The target is a hemerythrin-like domain-containing protein from Desulfuromonadia: MSIFEWDDSFALNIPDIDEQHQRLISMISDLEAAVREGTGGLIISYVLQELIRYIAIHFEDEERLMLTHGFPGLGGHRQEHDFFVSRVKHIKENFRDGDIMSKETLDFLKEWISCHIKGTDQIYAAFIKAENR

The starting design is a 66-residue minibinder: QDLESLAEFLKKNPKKITKRTIKFLLRFLDWLDEYGGKKGHHKGKEKKKRKELKKVLYEIYKKQFL

The two are predicted to dock like this:
């Protein structure tokens, strides 16, 4: 049984972004617990839908921050955000059973968020920190 | 799936949700209210729908866990 929760390896040390990531990770963890309890698919689907909507808005915040600081890797970073959106769309289109669709979406979300924050996000965070020196 | 369908489902199936999940949903809905206000998108329509779902959740909580 794996636990999906915040730890210091996620930290970018950008307070507003770290808060958004902490909230997101917390909500994903709570949603996973609800899935394990056998919570009905309508509840799971609704929460997932709103989480995906929040993530898209969070992407806008990150991209705005990158643009404001002139991060040269914004284009590549935006492509990773686009990949996430595209993958979620394909999962929704290819799974007719809402429970299966929700499980696939949740699994993708956990894996993608962890890799993205711990890897790709660290690059722009390092750029911004270098500016402040 | 919209919030009205979810509220209606829970009214008809109050035993299909646990105390822990009610508490989670209430925290989640409060968070959406706070975050939606900051970003200004779909605030009025969605906020009303969230308020109705909260009412349903509170009624289930009162009947089954208090």
């Amino acid at each position: 049984m794996s636990i999906f929760e915040w730890d210091d390896s996620f930290a970018l040390n950008i307070p507003d972004i770290d808060e958004q990531h902490q909230r997101l990770i917390s909500m994903i963890s709570d949603l996973e617990a609800a899935v394990r309890e056998g919570t009905g698919g309508l509840i799971i689907s609704y929460v997932l839908q709103e989480l995906i909507r929040y993530i898209a808005i969070h992407f806008e915040d990150e991209e705005r921050l990158m643009l404001t600081h002139g991060f040269p890797g914004l284009g590549g970073h935006r492509q990773e955000h686009d990949f996430f959106v595209s993958r979620v769309k394909h999962i929704k289109e290819n799974f007719r059973d809402g429970d299966i669709m929700s499980k696939e979406t949740l699994d993708f979300l956990k894996e993608w968020i962890s890799c993205h924050i711990k890897g790709t996000d660290q690059i722009y965070a390092a750029f911004i920190k270098a500016e402040n020196r | 799936q919209d919030l009205e369908s979810l509220a209606e489902f829970l009214k008809k199936n109050p035993k299909k949700i646990t105390k822990r999940t009610i508490k989670f949903l209430l925290r989640f809905l409060d968070w959406l209210d706070e975050y939606g206000g900051k970003k200004g998108h779909h605030k009025g329509k969605e906020k009303k729908k969230r308020k109705e779902l909260k009412k349903v959740l509170y009624e289930i909580y009162k009947k089954q866990f208090l």

The site is a mostly helical face of the target. Its M27, L31, L42, I43, Y46, V47, Y54 and I57 form a hydrophobic stretch, bordered by charged residues such as R23, D30, E37, E50, R53 and D61. The binder lays helix 2 along this stretch, presenting F24, F28, W31, L32 and Y35, while helix 1 covers target L42, I43 and Y46.

All structures and binding changes here are computed predictions, not measurements. Each variant is built on the best design so far, the current lead, and compared with it.

The G36F variant is predicted to bind the target more tightly than the starting design. Glycine at this helix 2 position makes no consistent contact, whereas phenylalanine lies against target R53, Y54 and I57. The ring probably covers surface that was left bare, and replacing glycine may also steady the helix. Nearby, binder Y35 gains a hydrogen bond to target Q20. G36F is carried forward.

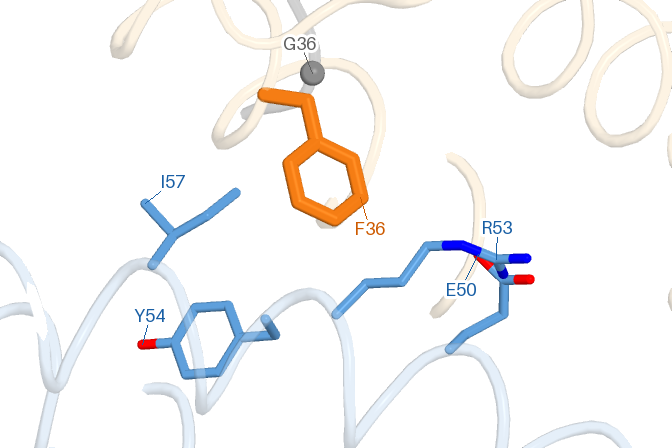
G36F beside target E50, R53, Y54 and I57, with the old side chain gray, the new one orange and target residues blue. The close-ups each come from a single predicted structure, whose polar contacts are dashed; a bond that most other predictions lack is treated as absent in the text.

Combining Q1W, F9A and R27A yields a binder expected to grip far less firmly than the current lead. Tryptophan extends the N-terminal contact from target Y46 to L42 and S45. However, A9 hardly reaches target L42, which the phenylalanine covered, and A27 gives up a salt bridge to target D30. Either truncation could be responsible, and their effects can't be separated from that of Q1W.

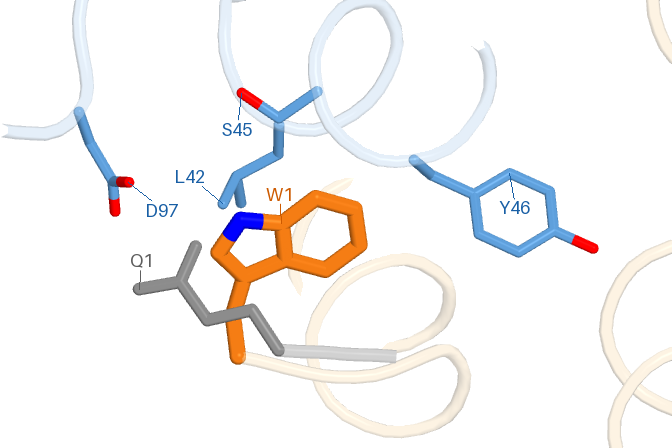
Q1W with target L42, S45, Y46 and D97.

Judged against the current lead, F28Q confers greatly diminished binding in the prediction. F28 sits in the middle of helix 2, against target M27, V47 and E50. With glutamine there, the binder can't be placed reliably, so there are no new contacts to inspect. A polar amide is presumably a poor match for this largely nonpolar patch.

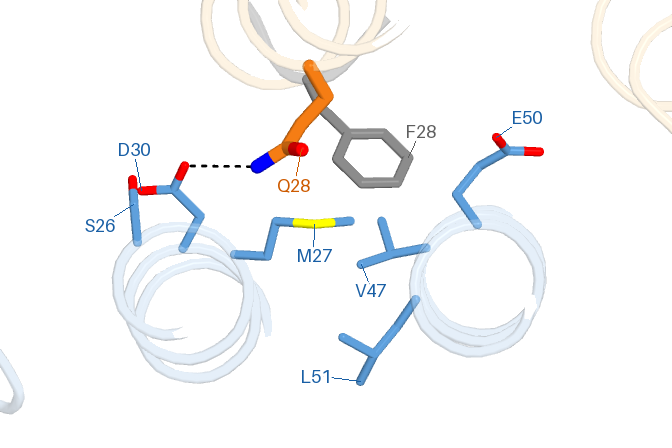
F28Q with target S26, M27, D30, V47, E50 and L51.

The computed verdict on Q1S is reduced binding. In the current lead, the binder's N-terminal glutamine rests on target Y46, and the shorter serine finds no lasting partner. Binder D2 picks up target Q49 and a salt bridge to target K92, but these apparently don't make up for the loss.

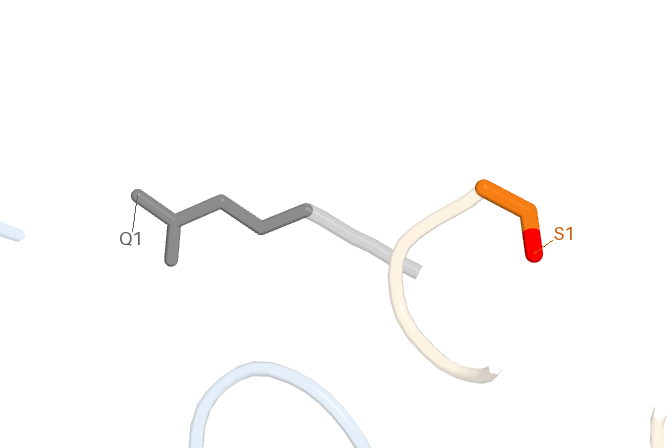
Q1S with the old binder laid onto the new pose and no target residue close enough to draw.

With L10M, R20K and E34D together, modelled affinity is lower than the current lead's. Position 10 loses a faint touch on target L42, K20 forms a salt bridge with target E37 where arginine only packed, and D34 keeps the bridge to target R23. These modest changes don't clearly explain the drop, although binder Q1 also leaves target Y46 and binder T18 loses a hydrogen bond to target E37.

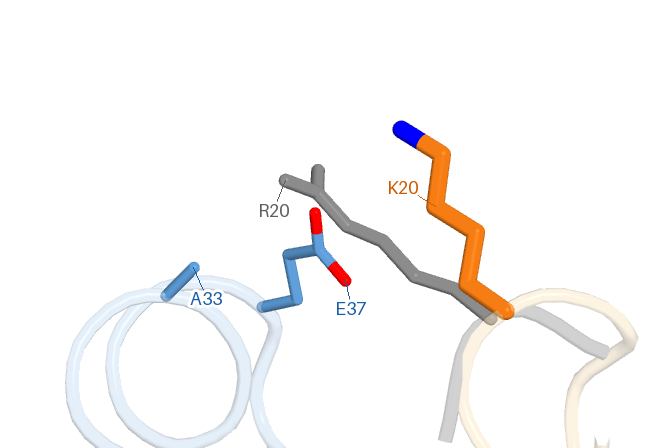
R20K with target A33 and E37.

The variant carrying W31I and Y35F should, by prediction, bind more tightly than the current lead. Isoleucine keeps the tryptophan's contacts with target R23 and M27 but not Y54, which binder L32 now reaches. F35 loses the hydrogen bond to target Q20 while still lying against Q20, Y54 and I57. Trimming these side chains may let helix 2 seat better, though neither substitution can be credited alone. Both are kept.

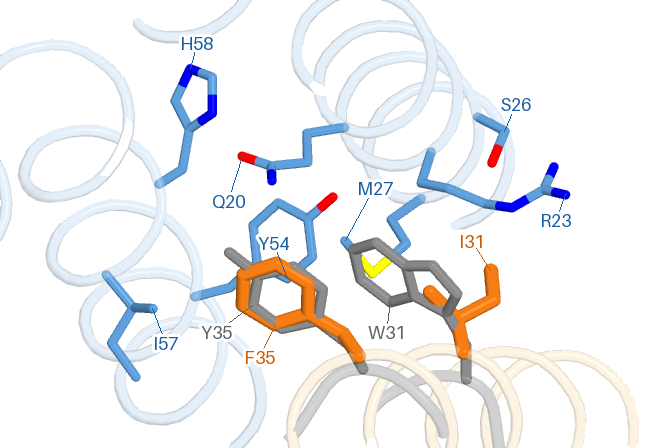
W31I and Y35F with target Q20, R23, S26, M27, Y54, I57 and H58.

L32S yields a binder predicted to hold the target far less firmly than the current lead does. The leucine lies against target E50 and Y54, one helical turn from binder F28, and the serine variant has no dependable binding geometry. Serine is small, polar and less favorable in a helix, so it likely removes a central piece of the packing.

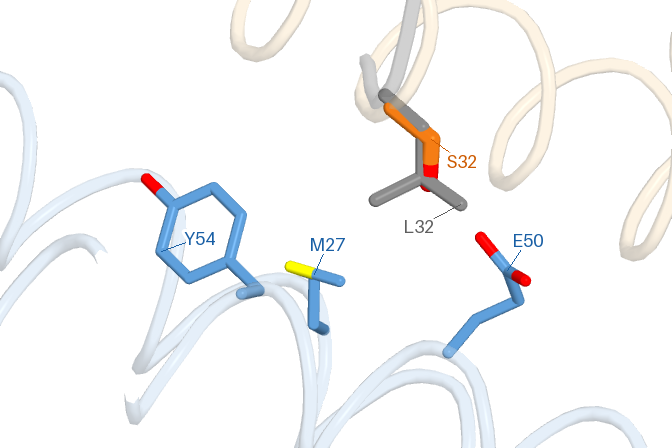
L32S with target M27, E50 and Y54.

Relative to the current lead, D2H, E46L and R50W together diminish predicted binding. On helix 3, L46 removes a repulsion with target E50 but trades a salt bridge to target R53 for simple packing. W50 adds a hydrogen bond to target E50 where arginine had no stable contact. At the N-terminus, H2 loses a slight touch on target Y46, and binder Q1 comes off that ring too. The losses seem to outweigh the gains.

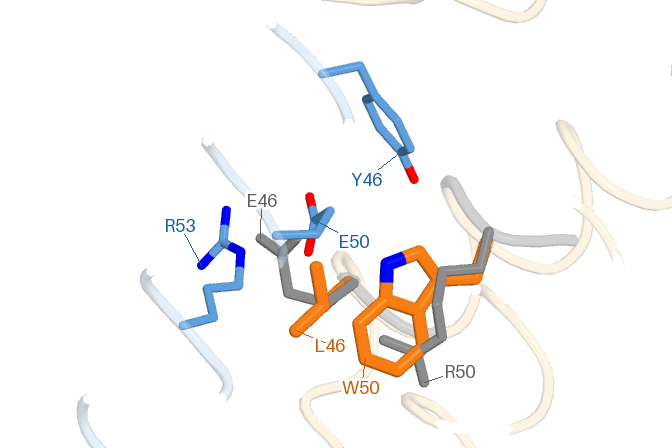
Binder substitutions E46L and R50W with target Y46, E50 and R53.

For F28M, F35E and H42S, the modelled verdict is sharply reduced binding. Methionine retains target M27 and V47 but loses E50 and L51. Glutamate at 35 bridges to target R23 and still meets Y54, yet gives up Q20 and I57. Binder position 42 has no regular partner either way. Losing both aromatic rings from the binding face is the likely cost, and the new salt bridge doesn't cover it.

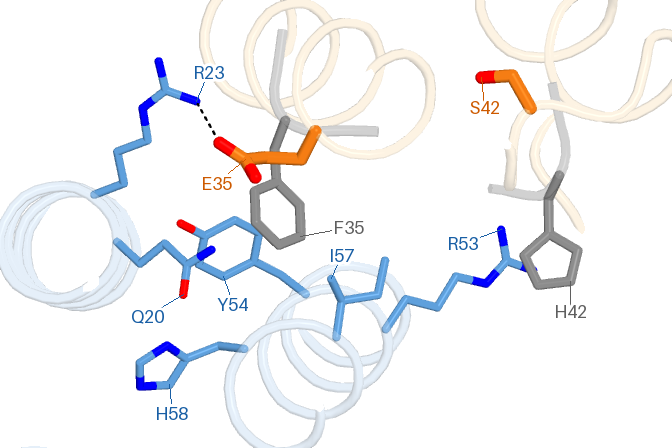
F35E and H42S with target Q20, R23, R53, Y54, I57 and H58.

The variant with L3A, R27K and H41R has a higher predicted affinity than the current lead. R27 sits near the like charge of target R23 in that lead, whereas K27 forms a salt bridge to target D30 and a hydrogen bond to S26. In the loop after helix 2, R41 keeps the histidine's contact with target I57 and adds a bridge to E60. A3 rests on target Y46, where leucine met E50, and binder Q1 loosens from Y46. Better charge pairing is a plausible explanation, though no substitution is isolated. All three are carried forward.

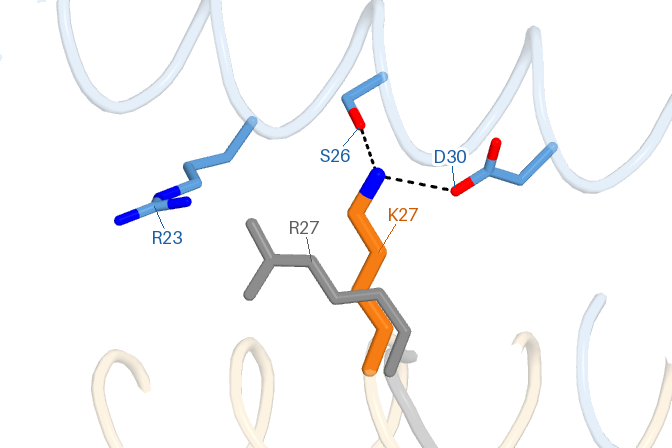
R27K with target R23, S26 and D30.

The Q1S, D2E and L32A variant is expected to bind far less tightly than the current lead. S1 loses only glancing contacts, and E2 exchanges a light touch on target Y46 for a hydrogen bond to S45, packing against Q49 and a salt bridge to K92. Alanine at 32, however, loses target Y54 and scarcely reaches E50. Taken with L32S, this suggests that leucine's bulk matters, since even a helix-friendly small residue comes with a large drop.

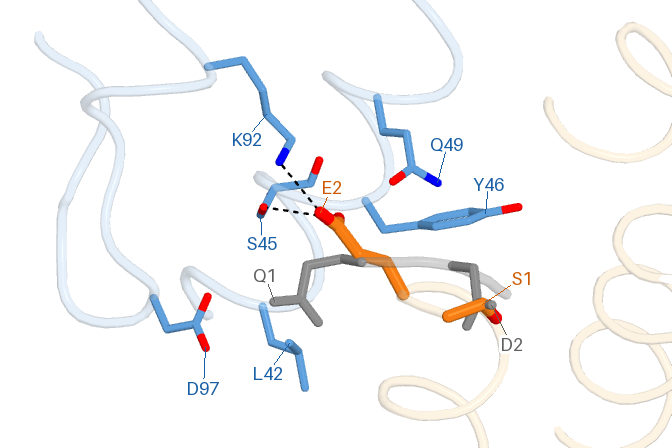
Q1S and D2E with target L42, S45, Y46, Q49, K92 and D97.

K16S with L29I yields a binder computed to grip about as firmly as the current lead. Serine drops the lysine's marginal contact with target I43. Isoleucine only grazes target Y46, where leucine packed, but binder F28 now reaches that ring and may compensate. Neither substitution is kept.

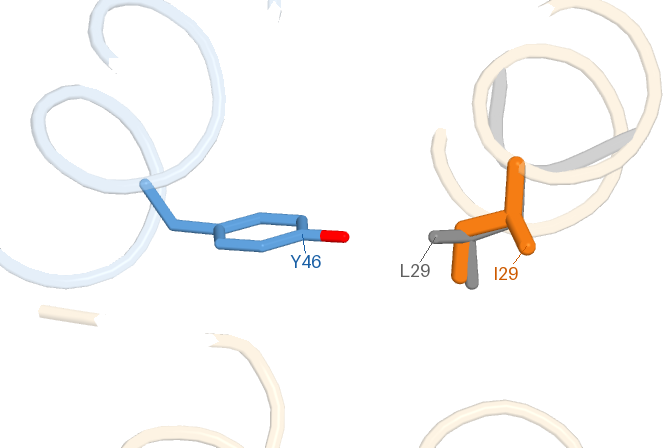
L29I with target Y46.

Judged against the current lead, Q1S alone now confers essentially no change in predicted binding. Glutamine and serine both just brush target L42, S45, Y46 and Q49, with serine also near K92. The same substitution was costly when Q1 rested on target Y46. With that contact already loosened, there is probably little left to lose. Q1 stays.

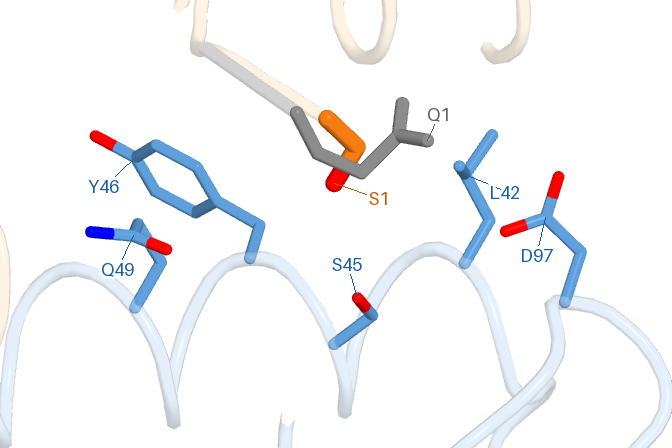
Q1S with target L42, S45, Y46, Q49 and D97.

The predicted verdict on H42A is roughly unchanged binding. Neither histidine nor alanine at this binder loop position engages the target consistently, unlike its neighbor R41. The side chain appears dispensable for the interface, and the current lead stands.

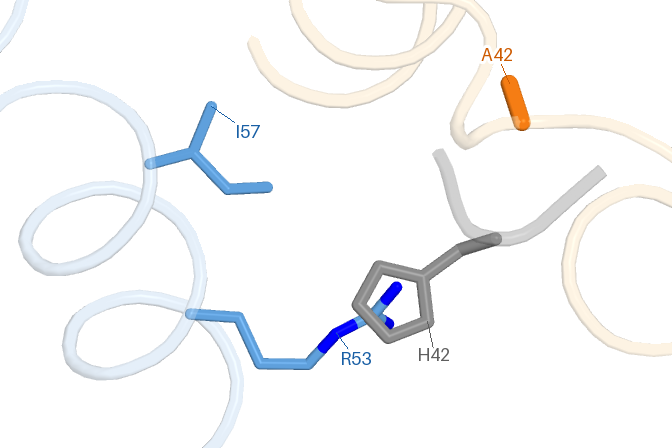
H42A with target R53 and I57.

With A3W, F35L and K39F, computed affinity falls far below the current lead's. W3 keeps target Y46 and adds packing and a hydrogen bond with E50. L35 holds target Y54 and meets R23, but loses Q20, I57 and H58. F39 lies against target Q20, Y54 and I57, sacrificing the lysine's salt bridge to D61. The whole binder shifts, and its T21 and K27 lose their hydrogen bonds to target T39 and S26. The added rings may be finding contacts at the expense of the overall fit.

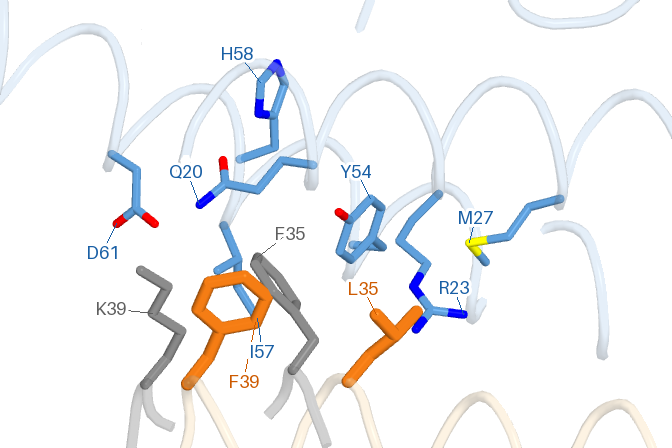
F35L and K39F with target Q20, R23, M27, Y54, I57, H58 and D61.

The S5K and F28V variant is predicted to bind less tightly than the current lead. Lysine skims target L42 and D97, where serine had no real contact. Valine keeps only target M27 of the phenylalanine's partners, losing V47 and E50. That looks like the larger change, as a short, branched side chain can be hydrophobic and still fail to span the patch.

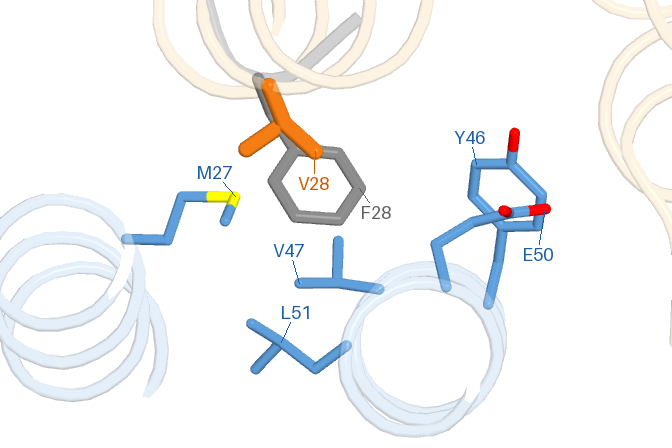
F28V with target M27, Y46, V47, E50 and L51.

I17F with F28M yields a binder whose modelled grip is weaker than the current lead's. Position 17 contacts target I43 before and after. Methionine here retains target M27, V47 and E50 and even adds Y46, while binder L6 loses target I43. The contacts don't settle the cause. A flexible chain may fill the patch less well than a rigid ring, or F17 may displace its helix 1 neighbors.

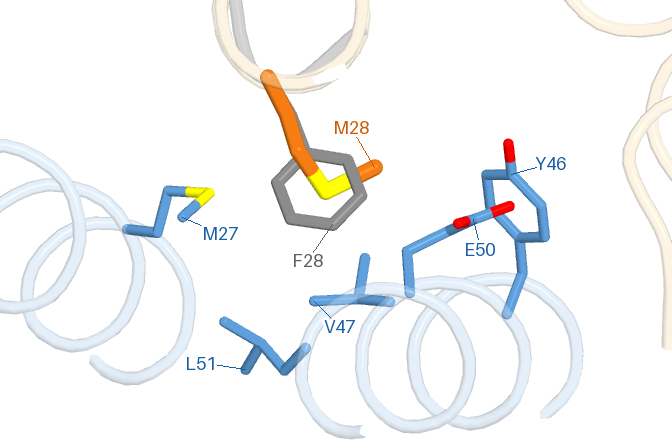
F28M with target M27, Y46, V47, E50 and L51.

Set against the current lead, F35Y, F36D and R41Y greatly diminish expected binding. Y35 keeps most of the ring's packing, losing target H58 but hydrogen bonding to D61. D36 replaces packing against target R53 and I57 with a salt bridge to R53, and Y41 loses both target I57 and the bridge to E60. Binder K39 also stops packing against target I57 and D61. Uncovering the area around target I57 probably accounts for much of the drop.

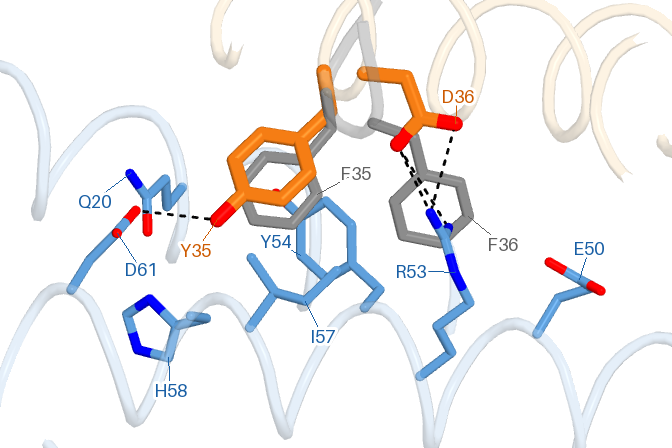
F35Y and F36D with target Q20, E50, R53, Y54, I57, H58 and D61.

The computed verdict on K27G with L29E is reduced binding. Glycine removes the lysine's hydrogen bond to target S26 and salt bridge to D30, and may loosen helix 2. Glutamate stays against target Y46, as leucine did, and adds a hydrogen bond to it. The contacts point toward K27G, although a charge beside the hydrophobic stretch could also carry a cost.

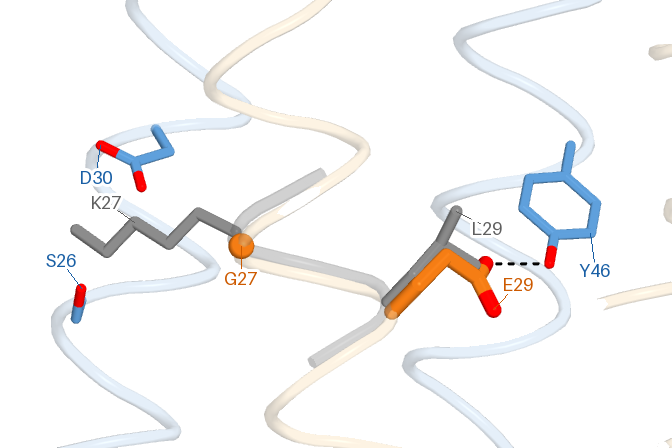
K27G and L29E with target S26, D30 and Y46.

The best design overall carries L3A, R27K, W31I, Y35F, G36F and H41R. It has a confidently modelled interface and is predicted to bind far better than the start.

Its sequence is: QDAESLAEFLKKNPKKITKRTIKFLLKFLDILDEFFGKKGRHKGKEKKKRKELKKVLYEIYKKQFL

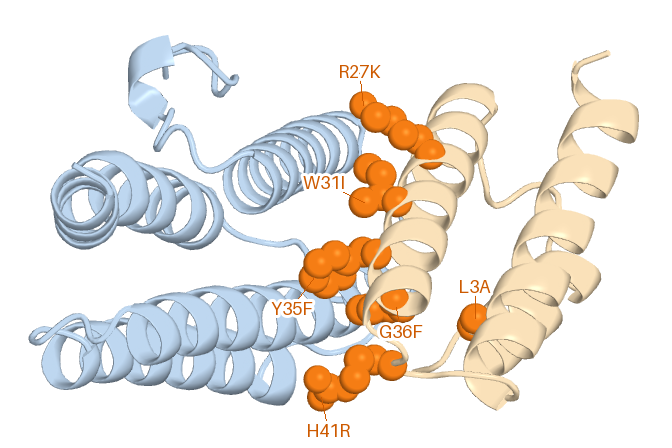
The final complex, with the target pale blue, the binder pale orange and side chains that differ from the start as orange spheres.

For this target, the predictions favor a continuous hydrophobic face on binder helix 2. At its center, F28 spans target M27, V47 and E50, and L32 covers E50 and Y54. Further along, aromatic rings at binder 35 and 36 cover the area around target Y54 and I57, with F35 favored in combination with the compact I31. At the other end, binder F24 lies against target L31, A34 and V47, though it was never varied, and binder L6, F9, I17 and L25 cover the patch of target L42, I43 and Y46.

Around that face, the predictions favor positive side chains that reach the target's acidic rim: binder K27 to target D30, K39 to D61, R41 to E60 and R20 to E37. Binder positions 16 and 42 look tolerant, as does position 1 once it no longer leans on target Y46.

They disfavor small or polar residues at binder 28 and 32, and every variant that gives up a ring at 28, 35 or 36 has weaker predicted binding, though most carry other substitutions too. Avoid trading that central packing for a salt bridge or for extra contacts at the N-terminus.